A tryptophan sits one residue from the end of our target, a NUDIX hydrolase from a Methanomicrobiales archaeon. Its broad ring lies in a loop at a site that also takes in a short stretch of helix and a pair of strand segments. The binder is a nanobody.

The target sequence: MIPGEVPMIPAARSRPVEYEARNILASGGYHASRFSGLCSPVNVVGFNTRDLLLVQVRRARKPPGSITEINARFRTDLDSLRKIGGPRYCRKELWLYNLQEGWRSFEVFPGGVMELPEPRTGGRWP

The starting nanobody: QVQLVESGGGLVQAEGSLRLSCLVSGDIPSISDAGWYRQAPGKQREFVARINFDDDTLYADSVRGRFTISKDNSKKTLYLQMGSLQPEDTAVYYCRLFNSPKYWGQGTQVTVSS

Predicted complex (target, then binder):
Amino acid sequence: MIPGEVPMIPAARSRPVEYEARNILASGGYHASRFSGLCSPVNVVGFNTRDLLLVQVRRARKPPGSITEINARFRTDLDSLRKIGGPRYCRKELWLYNLQEGWRSFEVFPGGVMELPEPRTGGRWP
Amino acid sequence: QVQLVESGGGLVQAEGSLRLSCLVSGDIPSISDAGWYRQAPGKQREFVARINFDDDTLYADSVRGRFTISKDNSKKTLYLQMGSLQPEDTAVYYCRLFNSPKYWGQGTQVTVSS
């Protein structure tokens, strides 16, 4: 079998992007740590004196075009993140990485997602 | 806190080659997600090439096959190898880092004569 023909396993292929997300949070002044585990709804936790962030990190081969598409494509993962309880200052975020666009960040609510106007320390490529 | 210094530009004849360097200094552990842009006189700054933390690369259509982006974290340096240069490649070339506060250097002039 040609090496490049083995199907990619999302959790095994997402480790570098999770490390990068943790490093971004750390550069922004958060104490940040990765969660190791397949299919975890939280990949990175970050906190400072004001926020506790539960971050789900995903790599998207094709940039999603709309909020509706994001809710549909990531429904199971988002629902798992929504079920995690926490104090009122706990915020749940989805970070999507795509080679062409860079990072897109969303706050996750029980009824939807809202794109953050600026990622915490990274951004979309112009 | 972070500085970017581009170098390696100059005057070159069409079909020639140049290698640009971008030295990164300051409080950054390594080059991660980074790229090159260029700005010709009277035009908007445009994307040229990028490389990410996994060494995946992306190129503008106008330079694909002629330019190669790379990085060397032992030297904290981002490179752009430019081959088969044409007069249309004449511009000021800038490097950029993308994972923390946006950083731009002052640029290096590339001039390609016919």

Residues are numbered straight along each chain, with no antibody scheme. Every structure and binding effect here is computed, and none is measured.

That tryptophan is the target's W125, and the starting binder surrounds it with D33, Y37, R50 and F98. The binder's CDR2 loop spreads over the target's P16, R59, Y97 and L99. Each mutant is made from the running best, initially this starting design, and compared with it.

Which way does D33R+F98D shift predicted affinity? The binder's D33 hydrogen-bonds to the target's Y97 and rests on W125, while its F98 lies against the target's W125 and P126. Sharply downward, with no reliable binding pose. Reversing one charge and putting another in place of a greasy ring could each be costly, and we can't separate them.

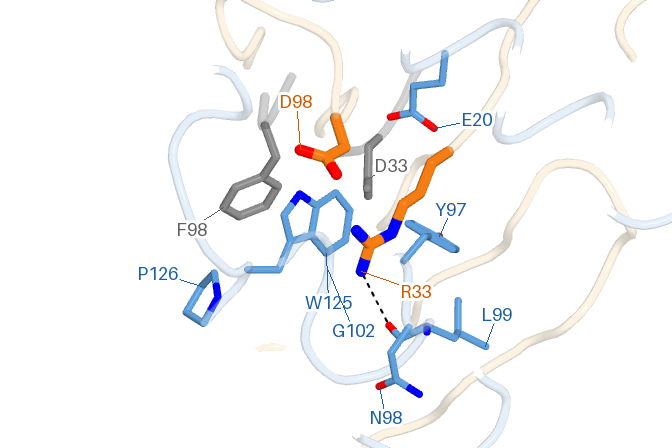
D33R+F98D near the target's Y97, W125 and P126, with old side chains in gray, new ones in orange and target residues in blue. Throughout, dashed lines are the polar contacts of just the one model drawn; the text follows the consensus of the predictions, so the two can differ.

Does S32T+N99G reduce predicted binding? The binder's S32 hydrogen-bonds to the target's E20, which the binder's N99 only grazes. Yes, it reduces it. The complex can't be modelled confidently, so there are no new contacts to tell us which change matters.

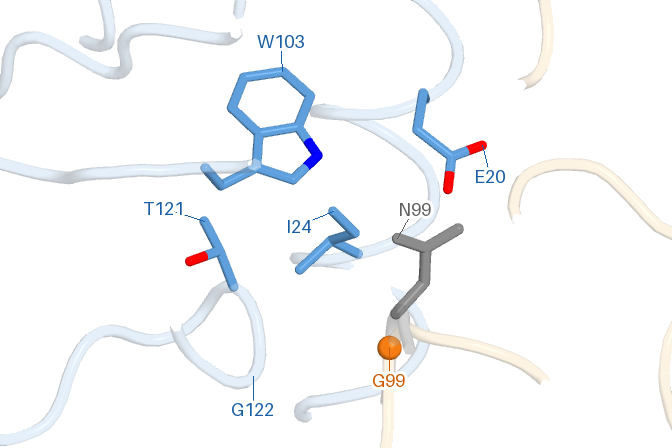
N99G with the target's E20, T121 and G122.

Say we build in A34I+R50Q: a predicted gain, a loss or no real change? The binder's A34 brushes the target's W125. Its R50 lies on that ring and hydrogen-bonds to the backbone of the target's L99 and Q100. A large loss, with no dependable pose. Glutamine is shorter than arginine and uncharged, so it may miss that backbone, though isoleucine's bulk could also contribute.

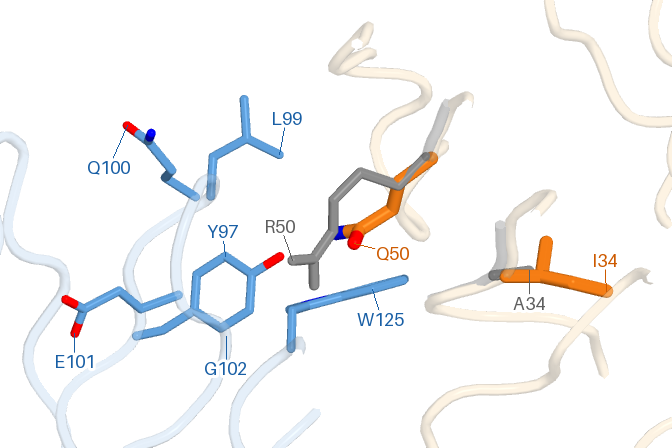
An overlay of A34I+R50Q beside the target's L99, Q100 and W125.

What happens if we go with S32D+F98I? These changes replace the binder's hydrogen-bond partner for the target's E20 and its ring against W125 and P126. Predicted binding gets much weaker, and the pose becomes uncertain. Aspartate probably repels the glutamate, and isoleucine lacks phenylalanine's flat face.

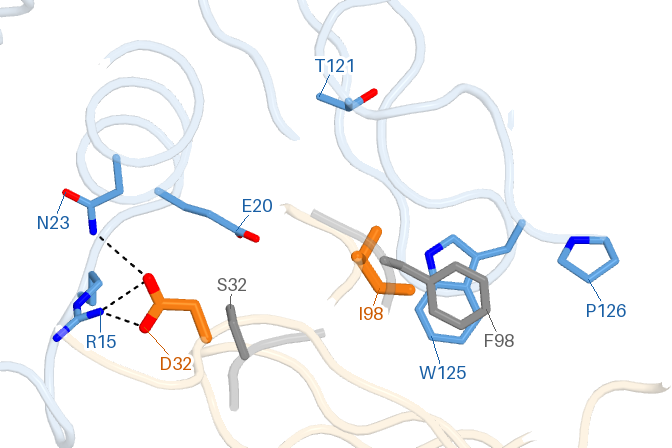
S32D+F98I with the target's E20, W125 and P126.

In which direction does R50K move predicted affinity? The binder's arginine bridges the target's W125 and the L99 and Q100 backbone. Neither direction; it stays about level, and the running best keeps arginine. Lysine still bonds to the target's L99 backbone and leans on L99 and W125, though it loses the bond to Q100. A long side chain with a positive tip seems to cover the essentials.

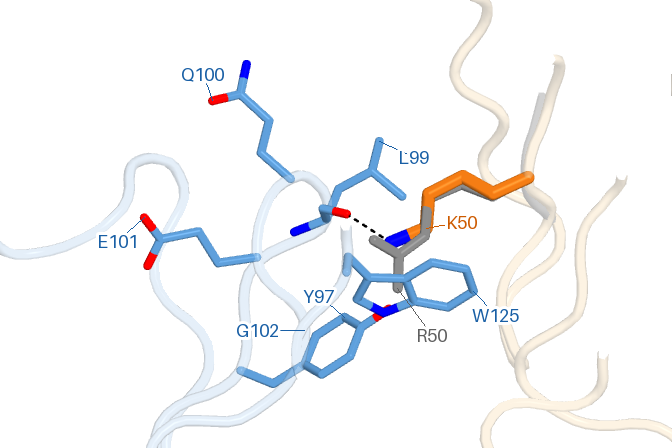
R50K among the target's L99, Q100 and W125.

Does R50T weaken the modelled binding? Again the change removes the binder's arginine from the target's W125 and nearby backbone. Yes, severely, and no convincing pose emerges. This single change shows that position 50 matters. Threonine can hydrogen-bond, but probably has neither the reach nor the charge for the job.

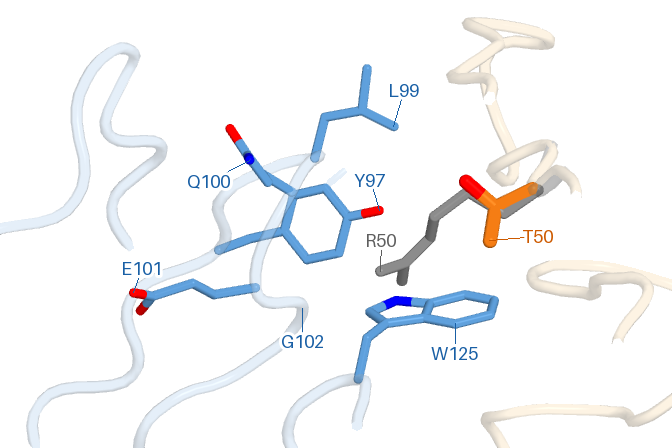
An overlay of R50T near the target's L99, Q100 and W125.

Suppose we make A34F+N99L: is a gain or a loss expected? The binder's A34 and N99 only skim the target's W125 and E20, respectively. A heavy loss, without a trustworthy pose. A lightly touching residue may have little room to grow, and leucine offers nothing to a charged glutamate, but the pair leaves the cause open.

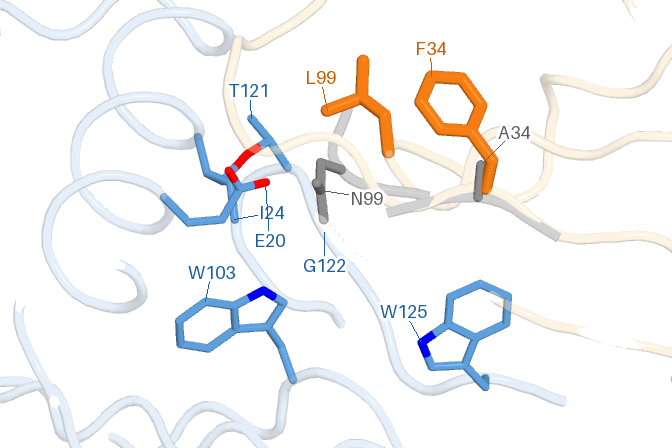
An overlay of A34F+N99L with the target's E20 and W125.

What becomes of predicted binding with F53W+R96I? The binder's F53 nestles among the target's P16, V17, E20 and Y97, and its R96 rests on the target's P126. It improves, and this mutant becomes the running best.

The binder's W53 keeps the target's V17, E20 and Y97, trades P16 for R15 and W103, and hydrogen-bonds to the R15 backbone. The neighboring binder residue D54 also leaves P16, touching the target's S14 and bonding to the R15 backbone. The binder's I96 makes only faint contact. Tryptophan's larger ring and NH donor offer an appealing explanation, but neither change is tested alone.

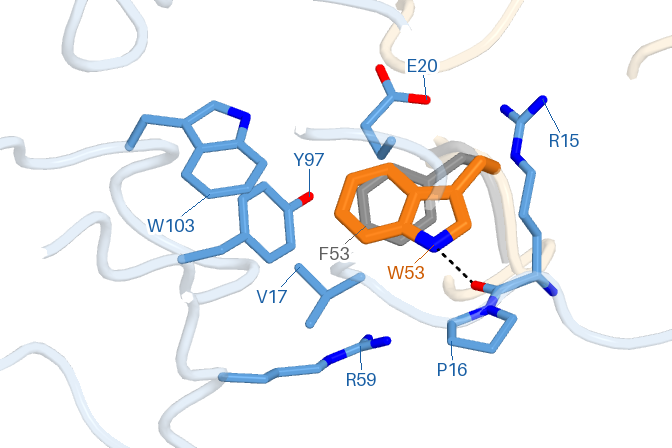
F53W among the target's R15, P16, V17, E20, Y97 and W103.

Does S32T alone send predicted affinity up or down? The binder's serine hydrogen-bonds to the target's E20. Downward. Threonine keeps that bond and even adds packing against E20, so the contacts don't explain the drop. Its branch may fit the loop less comfortably, which could also account for the earlier S32T+N99G result.

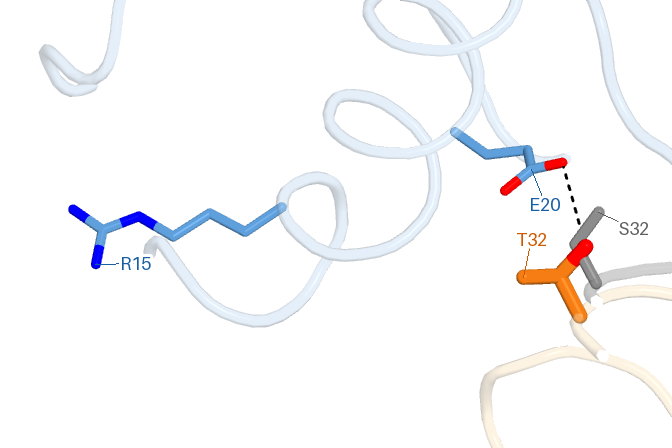
S32T beside the target's R15 and E20.

Is W53Y+D54E expected to reduce binding? The binder's W53 and D54 both bond to the target's R15 backbone; W53 also packs around V17 and Y97, and D54 forms a salt bridge with R59. Yes, greatly, leaving no reliable pose. Both swaps look conservative, yet tyrosine moves the hydrogen-bond donor and glutamate pushes the charge farther out. Either might spoil a close fit.

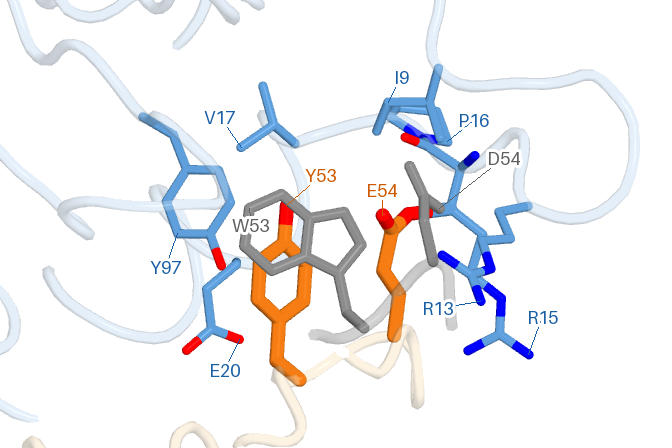
W53Y+D54E near the target's R15, V17, E20 and Y97.

Say we introduce L58Y: does predicted binding gain, lose or hold? The binder's leucine sits against the target's L99 and Q100. It loses. Tyrosine touches the same residues, while the binder's D54 slips off the target's S14. The larger ring may nudge CDR2 without finding anything new to hold.

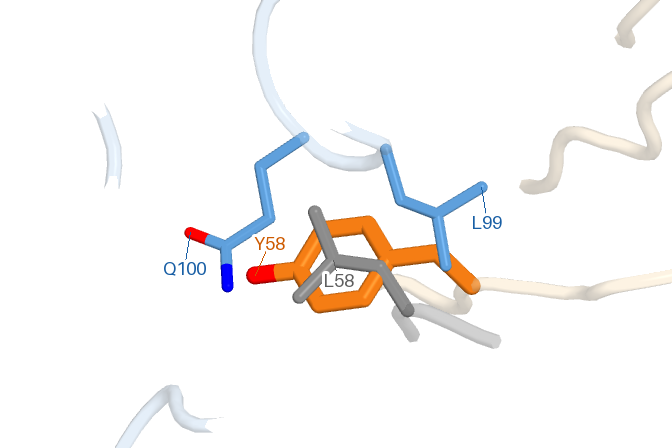
L58Y against the target's L99 and Q100.

What happens with R50G+D54E? In the running best, R50 bonds to the target's L99 backbone and lies on L99 and W125, while D54 engages the target's S14, R15 and R59. Predicted binding gets far weaker, with no settled pose. After R50T, deleting that side chain is a likely cause, although the longer acid may add to the damage.

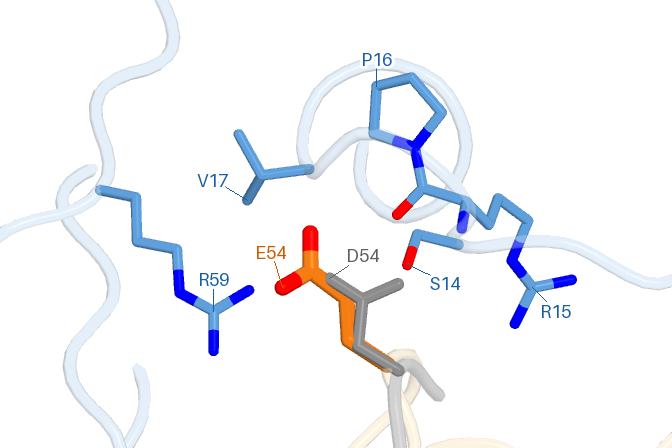
An overlay of D54E with the target's S14, R15 and R59.

Which way does S30G+N99G push predicted affinity? Neither S30 nor N99 in the running best makes steady contact with the target. Upward, and both glycines join the running best. The binder's G30 still has no steady contact, and its G99 just brushes the target's T121 and G122. So little contact explains little; perhaps glycine lets the loops settle more easily. We can't assign the gain to either change alone.

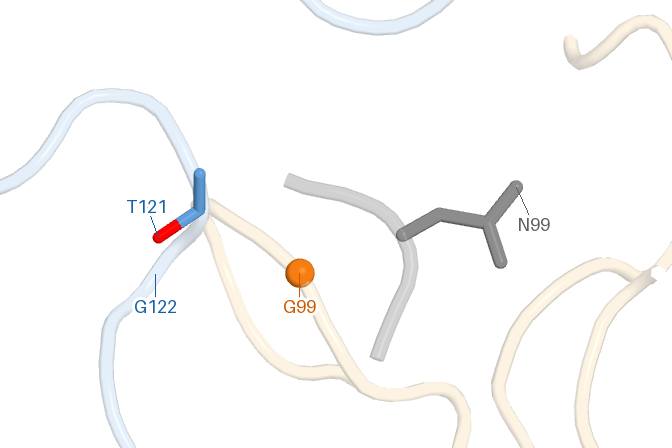
An overlay of N99G near the target's T121 and G122.

Does D33T+D54N lower predicted binding? The binder's D33 bonds to the target's Y97 and touches W125. Its D54 bonds to the target's S14 and R15 backbone and pairs with R59. Yes, by a lot, and the pose is no longer dependable. Asparagine can't form the salt bridge, and threonine may not reach Y97, so either lost acid could be responsible.

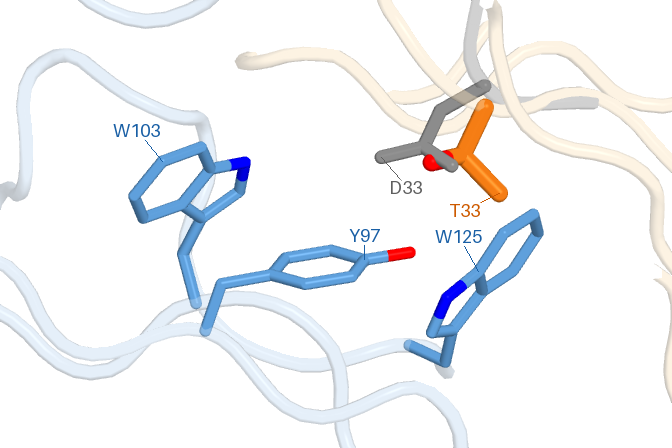
An overlay of D33T beside the target's Y97, W103 and W125.

Suppose we combine R50K+I96V: a predicted gain, a loss or a draw? The binder's R50 now bonds to the target's Q100 backbone and lies on W125, and its I96 touches the target's P126. A loss. Lysine bonds to the target's L99 and Q100 backbone, but valine has no steady contact. The binder's L58 also loses the target's L99, and its F98 loses G123 and R124. Since R50K was neutral earlier, suspicion falls on the smaller valine, though the background has changed since then.

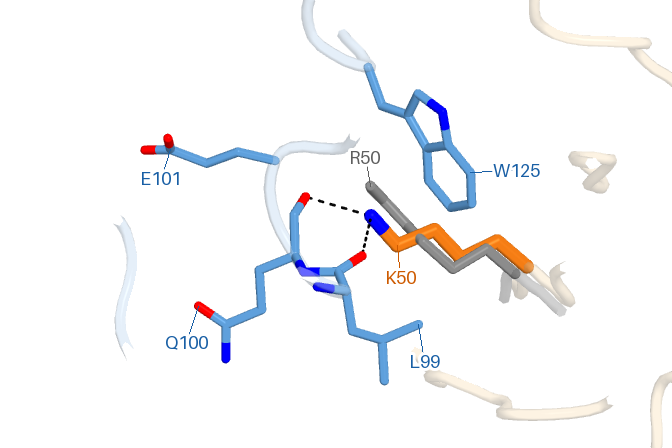
R50K with the target's L99, Q100 and W125.

How does predicted binding respond to D54E+K102T? The binder's D54 holds the target's S14, R15 and R59, while its K102 bonds to the target's G122 backbone and rests on P126. It gets much weaker. Glutamate keeps the R59 salt bridge but gives up S14 and R15 for packing on P16, and threonine has no steady contact. The binder's D33 gains a hydrogen bond to the target's W125, apparently too little to compensate. Keeping the charge at 54 may not be enough, though the lost lysine could matter too.

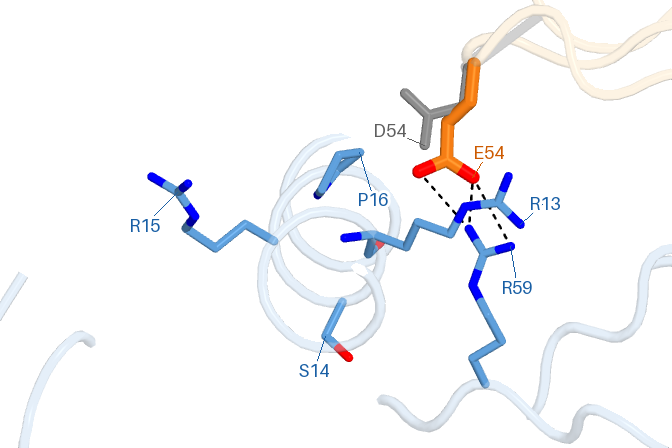
D54E among the target's S14, R15, P16 and R59.

In which direction does P29S shift predicted affinity? The binder's proline, in CDR1, has no steady contact with the target. Upward, and serine enters the running best. It only grazes the target's S27, but other contacts rearrange. The binder's S32 now packs on the target's E20 and hydrogen-bonds to W103 instead, and its D33 adds packing on Y97. Meanwhile the binder's W53 loses the target's W103, and I96 loses P126. Removing proline's backbone constraint plausibly lets CDR1 sit better.

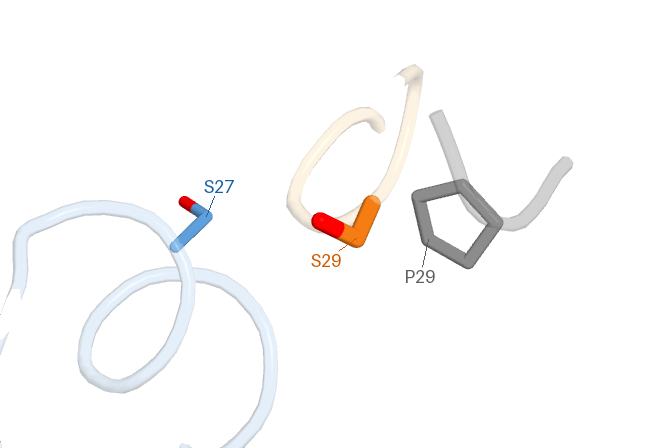
An overlay of P29S beside the target's S27.

Does D56I+T57I reduce the expected binding? The binder's D56 forms a salt bridge with the target's R59 and touches L99, which the binder's T57 barely reaches. Yes, steeply, with no credible pose. Losing the charge pair is a likely reason, though adjacent branched residues could also distort the loop.

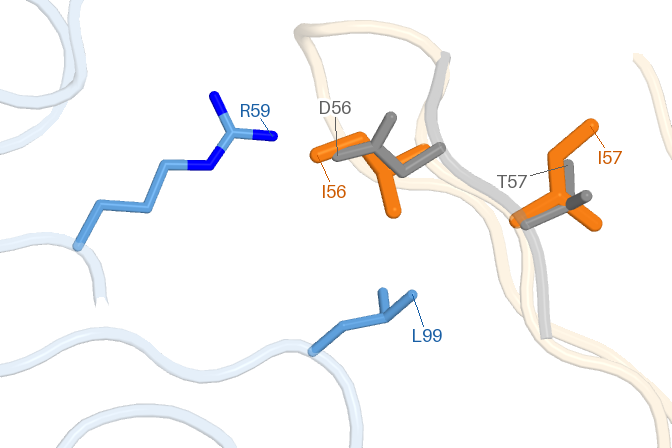
An overlay of D56I+T57I near the target's R59 and L99.

Say we put in N52D: a predicted gain, a loss or no real change? The binder's asparagine hydrogen-bonds to the target's Y97. A large loss. Aspartate keeps that bond, touches the target's L99 and adds a salt bridge to R59, so the contacts alone would suggest the opposite. With the binder's D54 and D56 already at that arginine, another acid may crowd too much negative charge together.

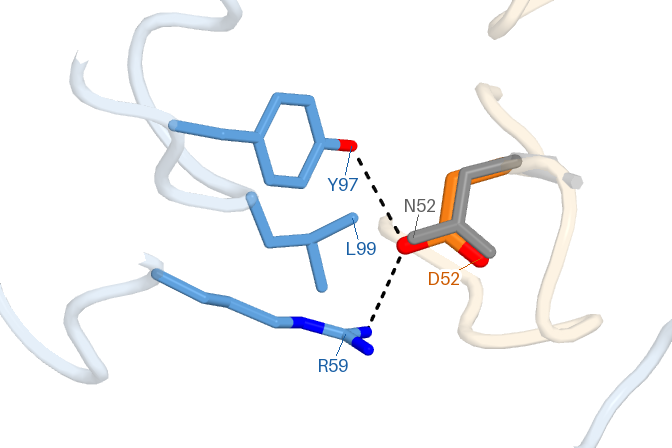
N52D with the target's R59, Y97 and L99.

The best design overall carries P29S+S30G+F53W+R96I+N99G. It has a confidently modelled interface and is predicted to bind far better than the start.

Its sequence: QVQLVESGGGLVQAEGSLRLSCLVSGDISGISDAGWYRQAPGKQREFVARINWDDDTLYADSVRGRFTISKDNSKKTLYLQMGSLQPEDTAVYYCILFGSPKYWGQGTQVTVSS

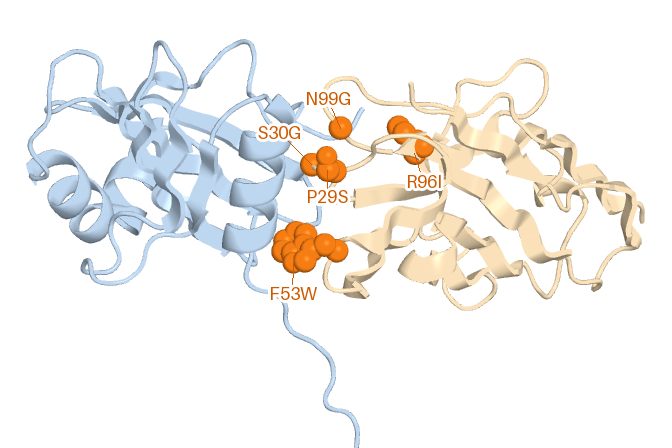
The whole final complex, with the target in pale blue, the binder in pale orange and side chains that differ from the start as orange spheres.

So what does this target want? Around its W125 and P126, the predictions favor keeping the binder's aromatic F98 and Y37, with K102 reaching the target's G122 backbone. Binder position 50 calls for a long, positive side chain that can lie on W125 and reach the target's backbone near L99.

Around the target's R15, Y97 and R59, they favor a binder with tryptophan at 53, aspartates at 33, 54 and 56, and a neutral asparagine at 52, although of these only position 52 is changed in isolation. Serine suits binder position 32 and leucine suits 58. At the binder's fringe, the favored design has serine at 29, glycines at 30 and 99, and isoleucine at 96.

The predictions argue against a short residue at binder position 50, an extra acid at 52, and added bulk at 32 or 58. Less directly, they discourage enlarging the binder's A34, replacing its F98, or lengthening or neutralizing its aspartates.